Side-chain swaps in a minibinder against a DUF1499 protein

The target is a bacterial DUF1499 domain-containing protein.

Target sequence: MSPVPTKLGVFFGYFKPCPDTPNCVSSQATRAGQKIDPISFAGVDRAIAYQVLSEVIAEMPRAEVLVSRIDYIHVEFRSFVFGFLDDTEFALNDTAGRIEVRSASRLGKGDGGTNRKRVEEIRTKFNAKINDLLKR

Starting binder sequence: QNYGVVYVRGKEIANAKFIFALLYGSEDKEDVKEVFLKYLKIDLSEEEAEEALDETIRMRENNQ

Backbone model:
């Protein structure tokens, strides 16, 4: 099992930059191939957004939460067949009403689009749960 | 890294090199489902088959 990369986390509002490989996406990246939208929770309390995000993660297979705080979550995902390890990080920015995200593979250069697909799956499930909570 | 074993639903079922060899050249989920059903007697869900296909593509990209 690959070791957890050093220097993951959020520092002064920023994740570790993506390396020059296609197996990393970040809402803070400037390269188009690595750029991904943050997850919005505008109009929703950050504590609620944190709870909903935590529920989404708990429903996903082969996810291990390594760090969980109201402002930062680090999840390790293990792939189904070959056991590839990916790290997905969330920084919940209360002022901006958005969750910055970074998702990157520990090894190799390509990921077949897995990190982007995983973040979009999480966004979809998160939005669905938020919408359910906001029903009248 | 590759771990040398494959786990399905938490159970060890085969070695990774063997599974990769069987999946090499798979182009869609139906190819992946057929391999798992024929050689491992496991009926993958659509989500499981999609994940396995993505992993096979990832293995080919990394030439490992």
């Amino acid at each position: 099992m690959s070791p957890v990369p050093t220097k993951l986390g959020v520092f002064f509002g920023y994740f570790k930059p993506c390396p020059d490989t296609p197996n990393c996406v970040s809402s803070q990246a400037t390269r188009a191939g690595q750029k991904i939208d943050p997850i919005s929770f505008a109009g929703v309390d950050r504590a609620i957004a944190y709870q909903v995000l935590s529920e989404v993660i708990a429903e996903m297979p082969r996810a291990e939460v390594l760090v969980s705080r109201i402002d930062y979550i680090h999840v390790e995902f293990r792939s189904f067949v070959f056991g590839f390890l990916d790290d997905t990080e969330f920084a919940l920015n209360d002022t901006a009403g958005r969750i910055e995200v970074r998702s990157a593979s520990r090894l190799g250069k390509g990921d077949g689009g897995t990190n982007r697909k995983r973040v979009e799956e999480i966004r979809t499930k998160f939005n669905a749960k938020i919408n359910d909570l906001l029903k009248r | 890294q590759n771990y040398g074993v494959v786990y399905v639903r938490g159970k060890e079922i085969a070695n990774a090199k063997f599974i990769f060899a069987l999946l090499y050249g798979s182009e869609d989920k139906e190819d992946v489902k057929e391999v798992f059903l024929k050689y491992l007697k496991i009926d993958l869900s659509e989500e499981e088959a999609e994940e396995a296909l993505d992993e096979t593509i990832r293995m080919r990209e990394n030439n490992q």

All structures and binding outcomes here come from prediction, and none has been measured.

Round 1. Binder Y3 lies in a loop and R58 in helix 3. The starting design cannot be placed reliably on the target, so neither has known contacts. How does Y3F/R58K alter the way the binder recognises the target?

Prediction: Recognition worsens. The swaps remove a hydroxyl and trade one positive side chain for another. The placement stays uncertain, and their effects cannot be separated.

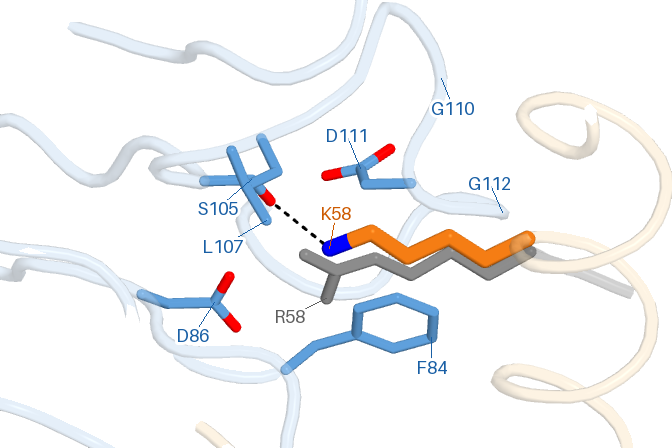
R58K near target F84, D86 and S105, with the old side chain in gray, the new one in orange and target residues in blue. In every panel, a dashed line is a polar contact in that particular model; the discussion ignores those that don't recur across predictions.

Round 2. R58K is tried by itself in helix 3, where the arginine has no established partner. Does this variant still hold onto the target as well as the starting design?

Prediction: No, it is expected to hold on less well. Lysine keeps the charge but offers fewer hydrogen-bond donors. That could matter, though there is no dependable model of the complex to show it.

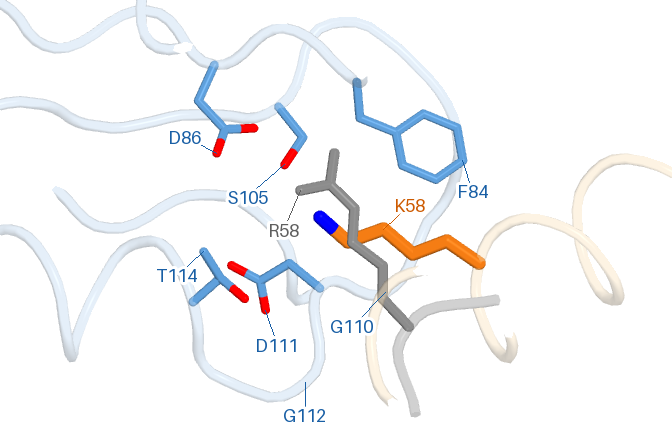
R58K with target F84, D86, S105 and D111.

Round 3. F20L replaces an aromatic ring in binder helix 1 with a smaller, branched group, and comes with R58K. Neither old residue has defined contacts. Does F20L/R58K gain or lose affinity compared with the running best?

Prediction: It loses computed affinity, and its position remains unclear. R58K was already unfavorable alone, so little can be learned about F20L.

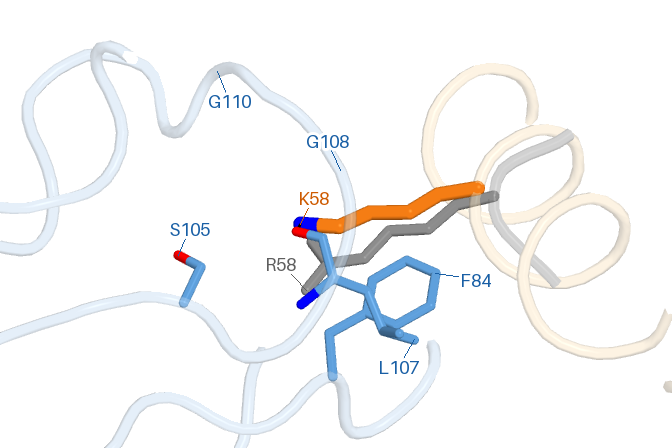
R58K near target F84, S105 and L107, with the old binder laid onto the new pose.

Round 4. E51D shortens one acid in binder helix 3, and E55Q neutralises another. What these glutamates touch is unknown. Would E51D/E55Q be a stronger or a weaker candidate for binding?

Prediction: Weaker, it seems. No trustworthy interface emerges to tell whether reach or charge is responsible.

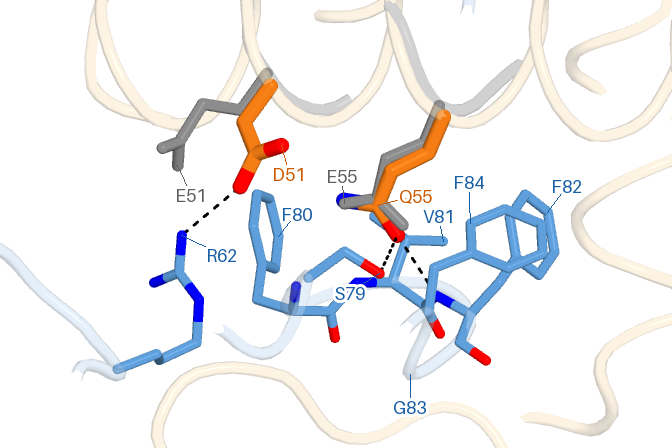
E51D and E55Q with target R62, S79, F80, V81 and F82.

Round 5. L44N makes a hydrophobic loop residue of the binder polar, alongside R58K. Both old residues lack assigned partners. How does L44N/R58K alter recognition?

Prediction: Recognition worsens, with the binder still unplaced. Losing the leucine could remove useful nonpolar surface, but R58K may be enough to explain the decline.

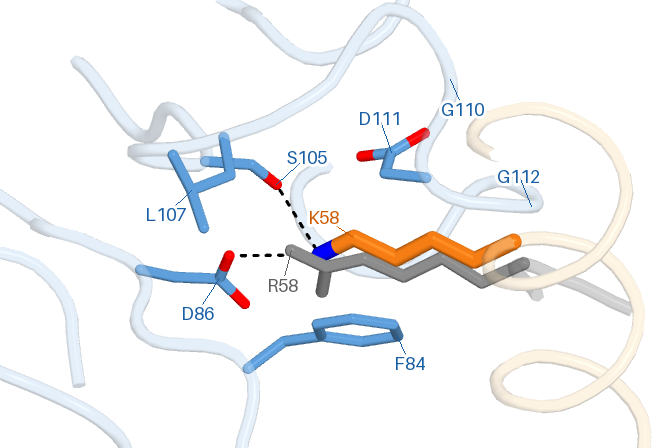
R58K beside target F84, D86, S105 and L107.

Round 6. E51K reverses a charge in binder helix 3, at a glutamate whose surroundings on the target are unresolved. Does the variant hold on as well as the running best?

Prediction: No, its modelled hold is poorer. An acid may suit this position better than a base, although no reliable contacts back that inference.

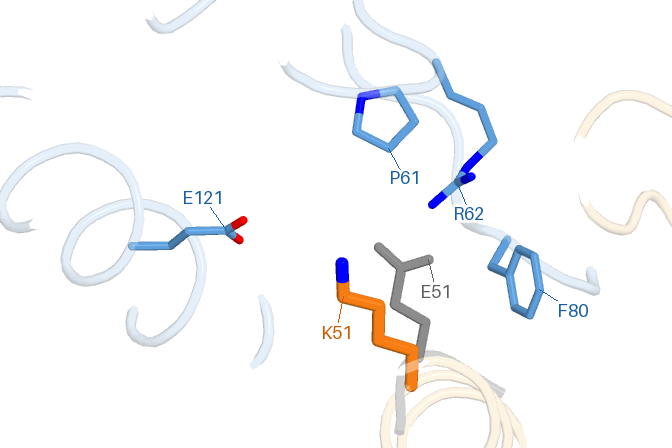
E51K with target P61, R62, F80 and E121.

Round 7. Q1M puts a nonpolar side chain at the binder's N-terminus, while M59Q makes the opposite exchange in helix 3. Neither original has known contacts. Does Q1M/M59Q gain or lose affinity?

Prediction: It loses predicted affinity. The binding arrangement is again uncertain, leaving the cause open.

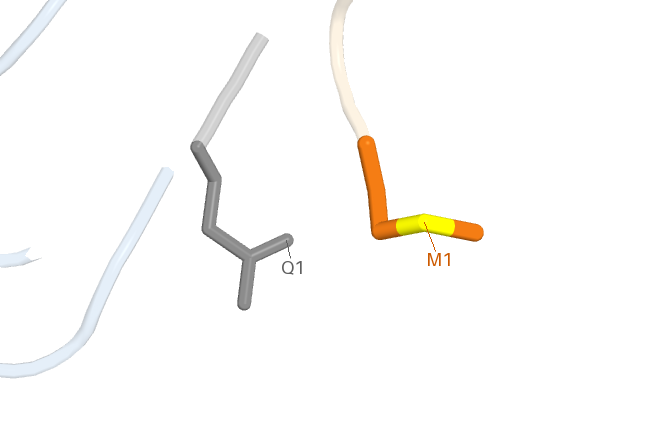
Q1M, with the old binder laid onto the new pose and no target residue close enough to be drawn.

Round 8. Binder Y3, in the opening loop, and N62, at the end of helix 3, have no identified partners. Y3R/N62K gives each a positive charge. Would it be a stronger or a weaker candidate?

Prediction: Weaker, it seems. The added charge brings no settled binding mode, and neither swap can be singled out.

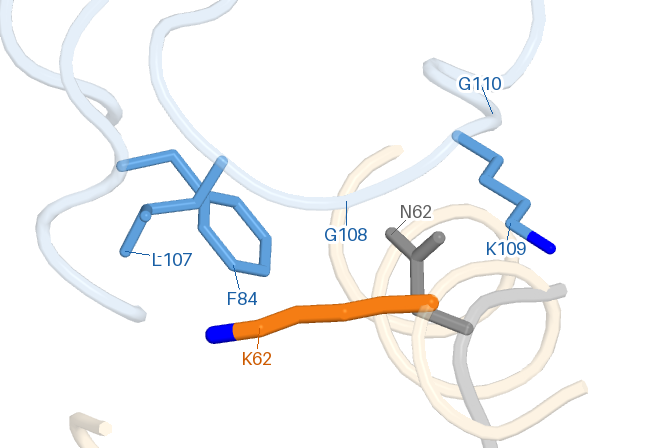
N62K with target F84, L107, G108, K109 and G110.

Round 9. E55H exchanges a flexible acid in binder helix 3, still without defined contacts, for a mostly neutral ring. How does it alter recognition?

Prediction: Recognition worsens, and the placement remains doubtful. Both variants that remove the charge at 55 have fared worse, which tentatively suggests a preference for an acid.

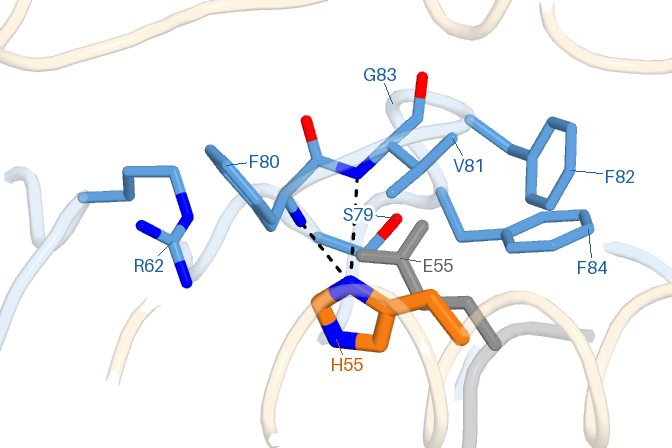
E55H with target S79, F80, V81 and F82.

Round 10. E55D/R60K shortens the acid at 55 by one carbon and replaces an arginine with lysine, both in binder helix 3. Neither old side chain has an established partner. Does the variant hold on as well as the starting design?

Prediction: Yes, and far better in the model, which now places the binder with confidence. D55 hydrogen-bonds to target S79 and to the backbone of V81 and F82, and also rests against those two residues. K60 makes no lasting contact with the target.

A carboxylate is well suited to accepting hydrogen bonds from a serine hydroxyl and backbone NH groups, and aspartate's short side chain may hold this target loop with little slack. D55 is therefore the likelier cause, though the swaps are not tested apart. Both are carried forward into the new running best.

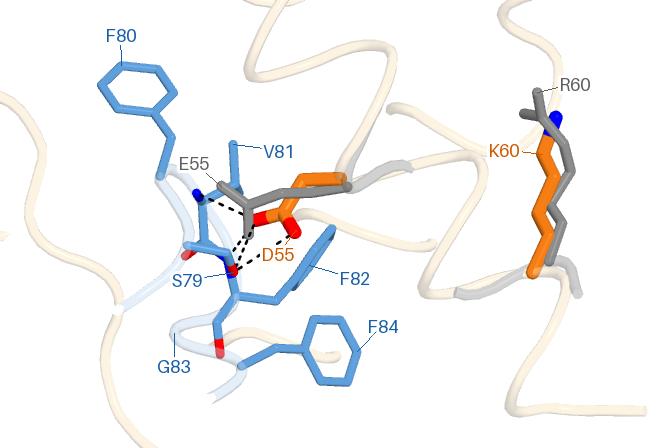
E55D and R60K, with target S79, F80, V81, F82 and F84.

Round 11. V8, on the binder's first strand, lies against target F80. V8I lengthens it by one carbon. Does the variant gain or lose affinity compared with the running best?

Prediction: It gains predicted affinity. I8 keeps the contact with F80 and reaches target V81 too. Isoleucine retains the branching that suits a strand, and probably covers this hydrophobic loop more fully. V8I joins the running best.

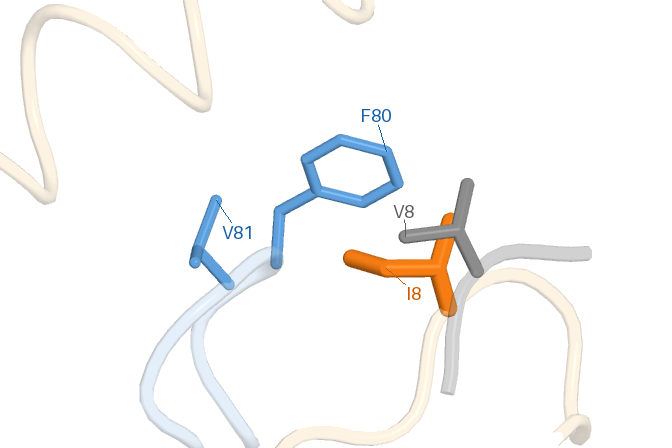
V8I with target F80 and V81.

Round 12. Y3F/R58K is now tried on the running best. Binder Y3 has no persistent target contact. R58 leans on target F84 and D111, forms a salt bridge with D86 and hydrogen-bonds to S105. Would the variant be a stronger or a weaker candidate?

Prediction: Weaker, it seems. K58 keeps all of arginine's partners, F3 meets target F82 and F84, and binder Q1 reaches target L107, while binder L23 loses touch with F82. These contacts do not readily explain the decline. Arginine's broad, flat tip may engage D86 and S105 better than lysine can, which would agree with round 2, but Y3F could also contribute.

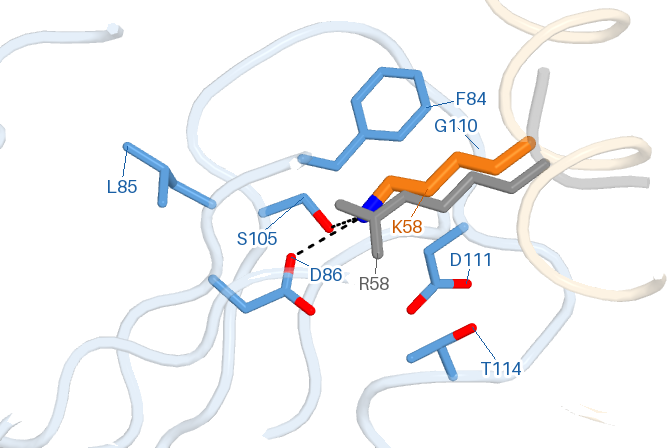
R58K with target F84, D86, S105 and D111.

Round 13. Binder A21, in helix 1, makes no regular target contact. E61, in helix 3, sits against target G110 and hydrogen-bonds to the backbone of D111 and G112. How does A21S/E61I alter recognition?

Prediction: Recognition improves. S21 stays out of contact, and I61 keeps the G110 contact while giving up the hydrogen bonds. Those bonds may barely repay the cost of taking glutamate out of water close to the acidic D111, whereas isoleucine can simply cover the glycine. An indirect effect of A21S is also possible. Both swaps enter the running best.

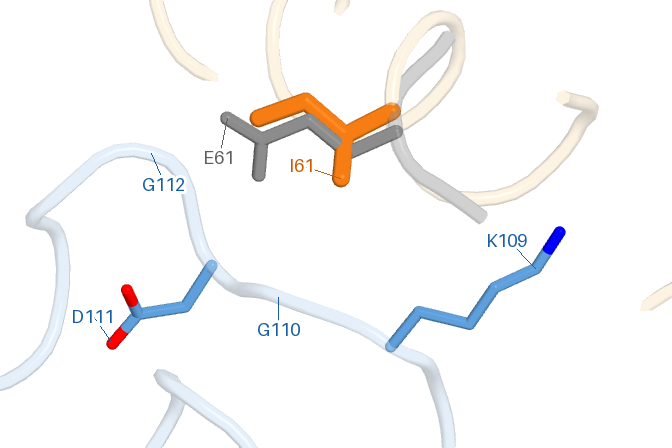
E61I with target K109, G110, D111 and G112.

Round 14. Binder R58 pairs with target D86, hydrogen-bonds to S105 and lies against F84 and D111. R58W puts a large, neutral aromatic group in its place. Does the variant hold on as well as before?

Prediction: No, it is modelled to hold on far less well. W58 still touches F84 and D111, reaches L107 and G108, and hydrogen-bonds to the G110 backbone, but the links to D86 and S105 are gone. Elsewhere, binder D55 adds packing against target S79, and binder L23 leaves F82. This single swap suggests that extra surface cannot replace arginine's charge and hydrogen-bonding geometry.

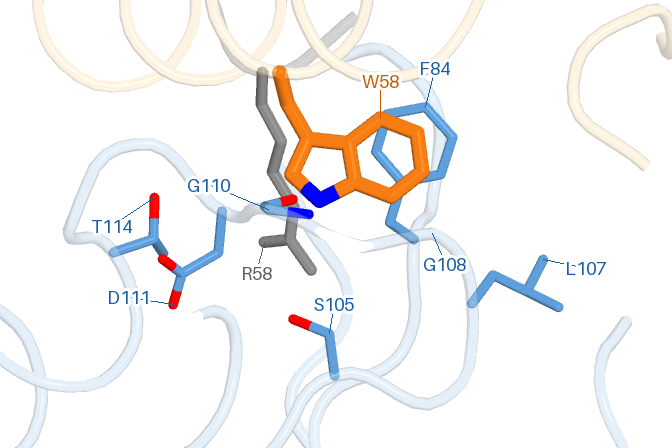
R58W with target F84, S105, L107, G108, G110 and D111.

Round 15. Binder D55 hydrogen-bonds to target S79 and the V81 and F82 backbone, and touches V81, F82 and F84. R58 engages target F84, D86, S105 and D111. D55E/R58Q lengthens the first and neutralises the second. Does it gain or lose affinity?

Prediction: It loses a great deal of predicted affinity. Q58 stays against F84 and D111 but, like tryptophan, drops D86 and S105. E55 keeps aspartate's partners and adds a hydrogen bond to the F80 backbone, yet binder I8 parts from target V81 and binder A52 from target F80. The longer acid may push the loop away from its hydrophobic neighbors. Either swap, or both, could account for the loss.

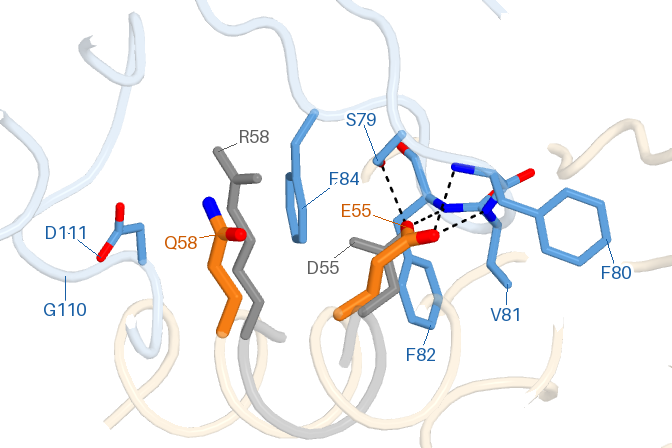
D55E and R58Q with target S79, F80, V81, F82, F84 and D111.

Round 16. Binder N15, on strand 2, has no stable target contact, and I61 covers target G110. N15D/I61E makes both acidic. Would it be a stronger or a weaker candidate?

Prediction: Weaker, it seems. D15 finds no partner. E61 regains the hydrogen bonds to the D111 and G112 backbone but not the packing on G110, and binder D55 loses contact with target F84. Together with round 13, this points to isoleucine suiting position 61 better than glutamate, though each comparison includes a second swap.

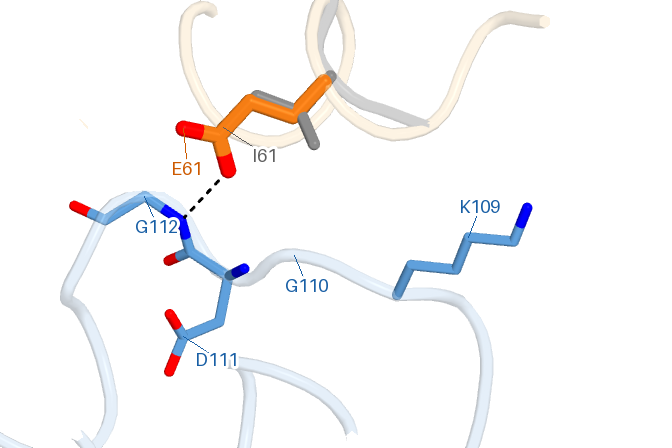
I61E with target K109, G110, D111 and G112.

Round 17. Binder D28 sits in a loop with no sustained target contact, and T56, in helix 3, only grazes target F82. How does D28N/T56V alter recognition?

Prediction: Recognition is essentially unchanged. N28 has no partner either, and V56, similar in shape to threonine, just brushes F82. Binder A16 and L23 lose their F82 contacts without an evident penalty. Both swapped positions seem peripheral, and the running best stays as it is.

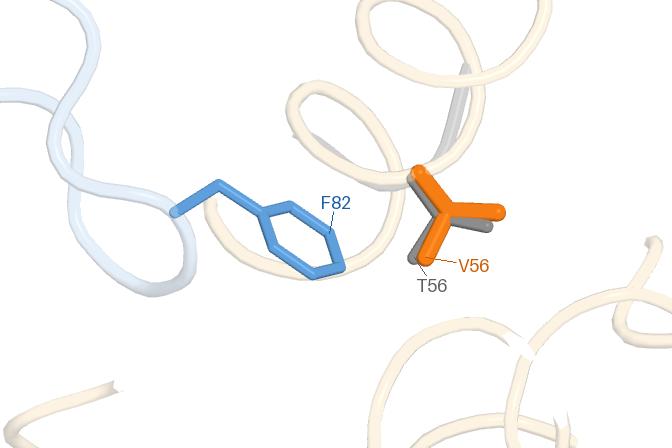
T56V with target F82.

The best design overall is the one from round 13. It carries V8I/A21S/E55D/R60K/E61I and is predicted to bind far better than the start, with a confidently modelled interface.

Final binder sequence: QNYGVVYIRGKEIANAKFIFSLLYGSEDKEDVKEVFLKYLKIDLSEEEAEEALDDTIRMKINNQ

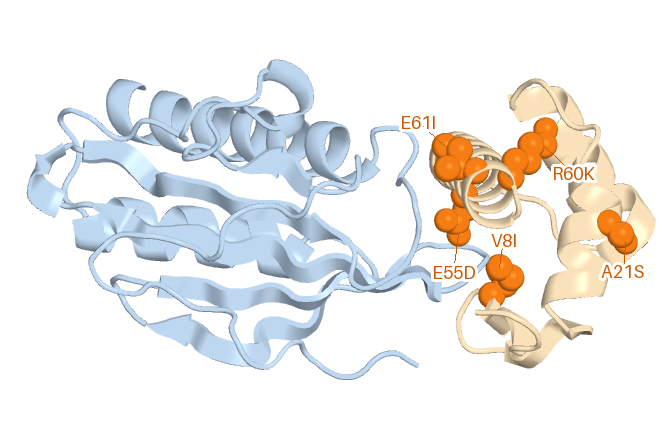
The final complex, with the target in pale blue, the binder in pale orange and the side chains that differ from the start as orange spheres.

The predictions favor a binder that surrounds the target's F80, V81 and F82 loop with nonpolar side chains. Binder V6 and I8 meet V81, while I8, L44 and A52 lie against F80. Binder V6, A16, I19, F20, L23 and M59 gather around F82, with M59 also reaching F84. Among these, the clearest lesson is that isoleucine is preferred to valine at 8.

Helix 3 supplies the polar anchors. The models favor a short acid at binder 55 for target S79 and the loop backbone, and arginine at 58 for target D86 and S105. Binder E51 pairs with target R62, and binder E50 and D54 with target K117, although binder E47 sits near the like charge of target E121. At the helix end, a nonpolar residue at 61 appears to suit target G110, while binder N62 hydrogen-bonds to the backbone of K109 and G110.

The predictions argue against replacing R58, even with lysine, and against histidine at 55 or lysine at 51. Less firmly, they disfavor glutamate at 55 or 61. Added contacts alone are a poor guide here: what seems to count is close nonpolar cover of the loop, with charged groups of the right length and shape beside it.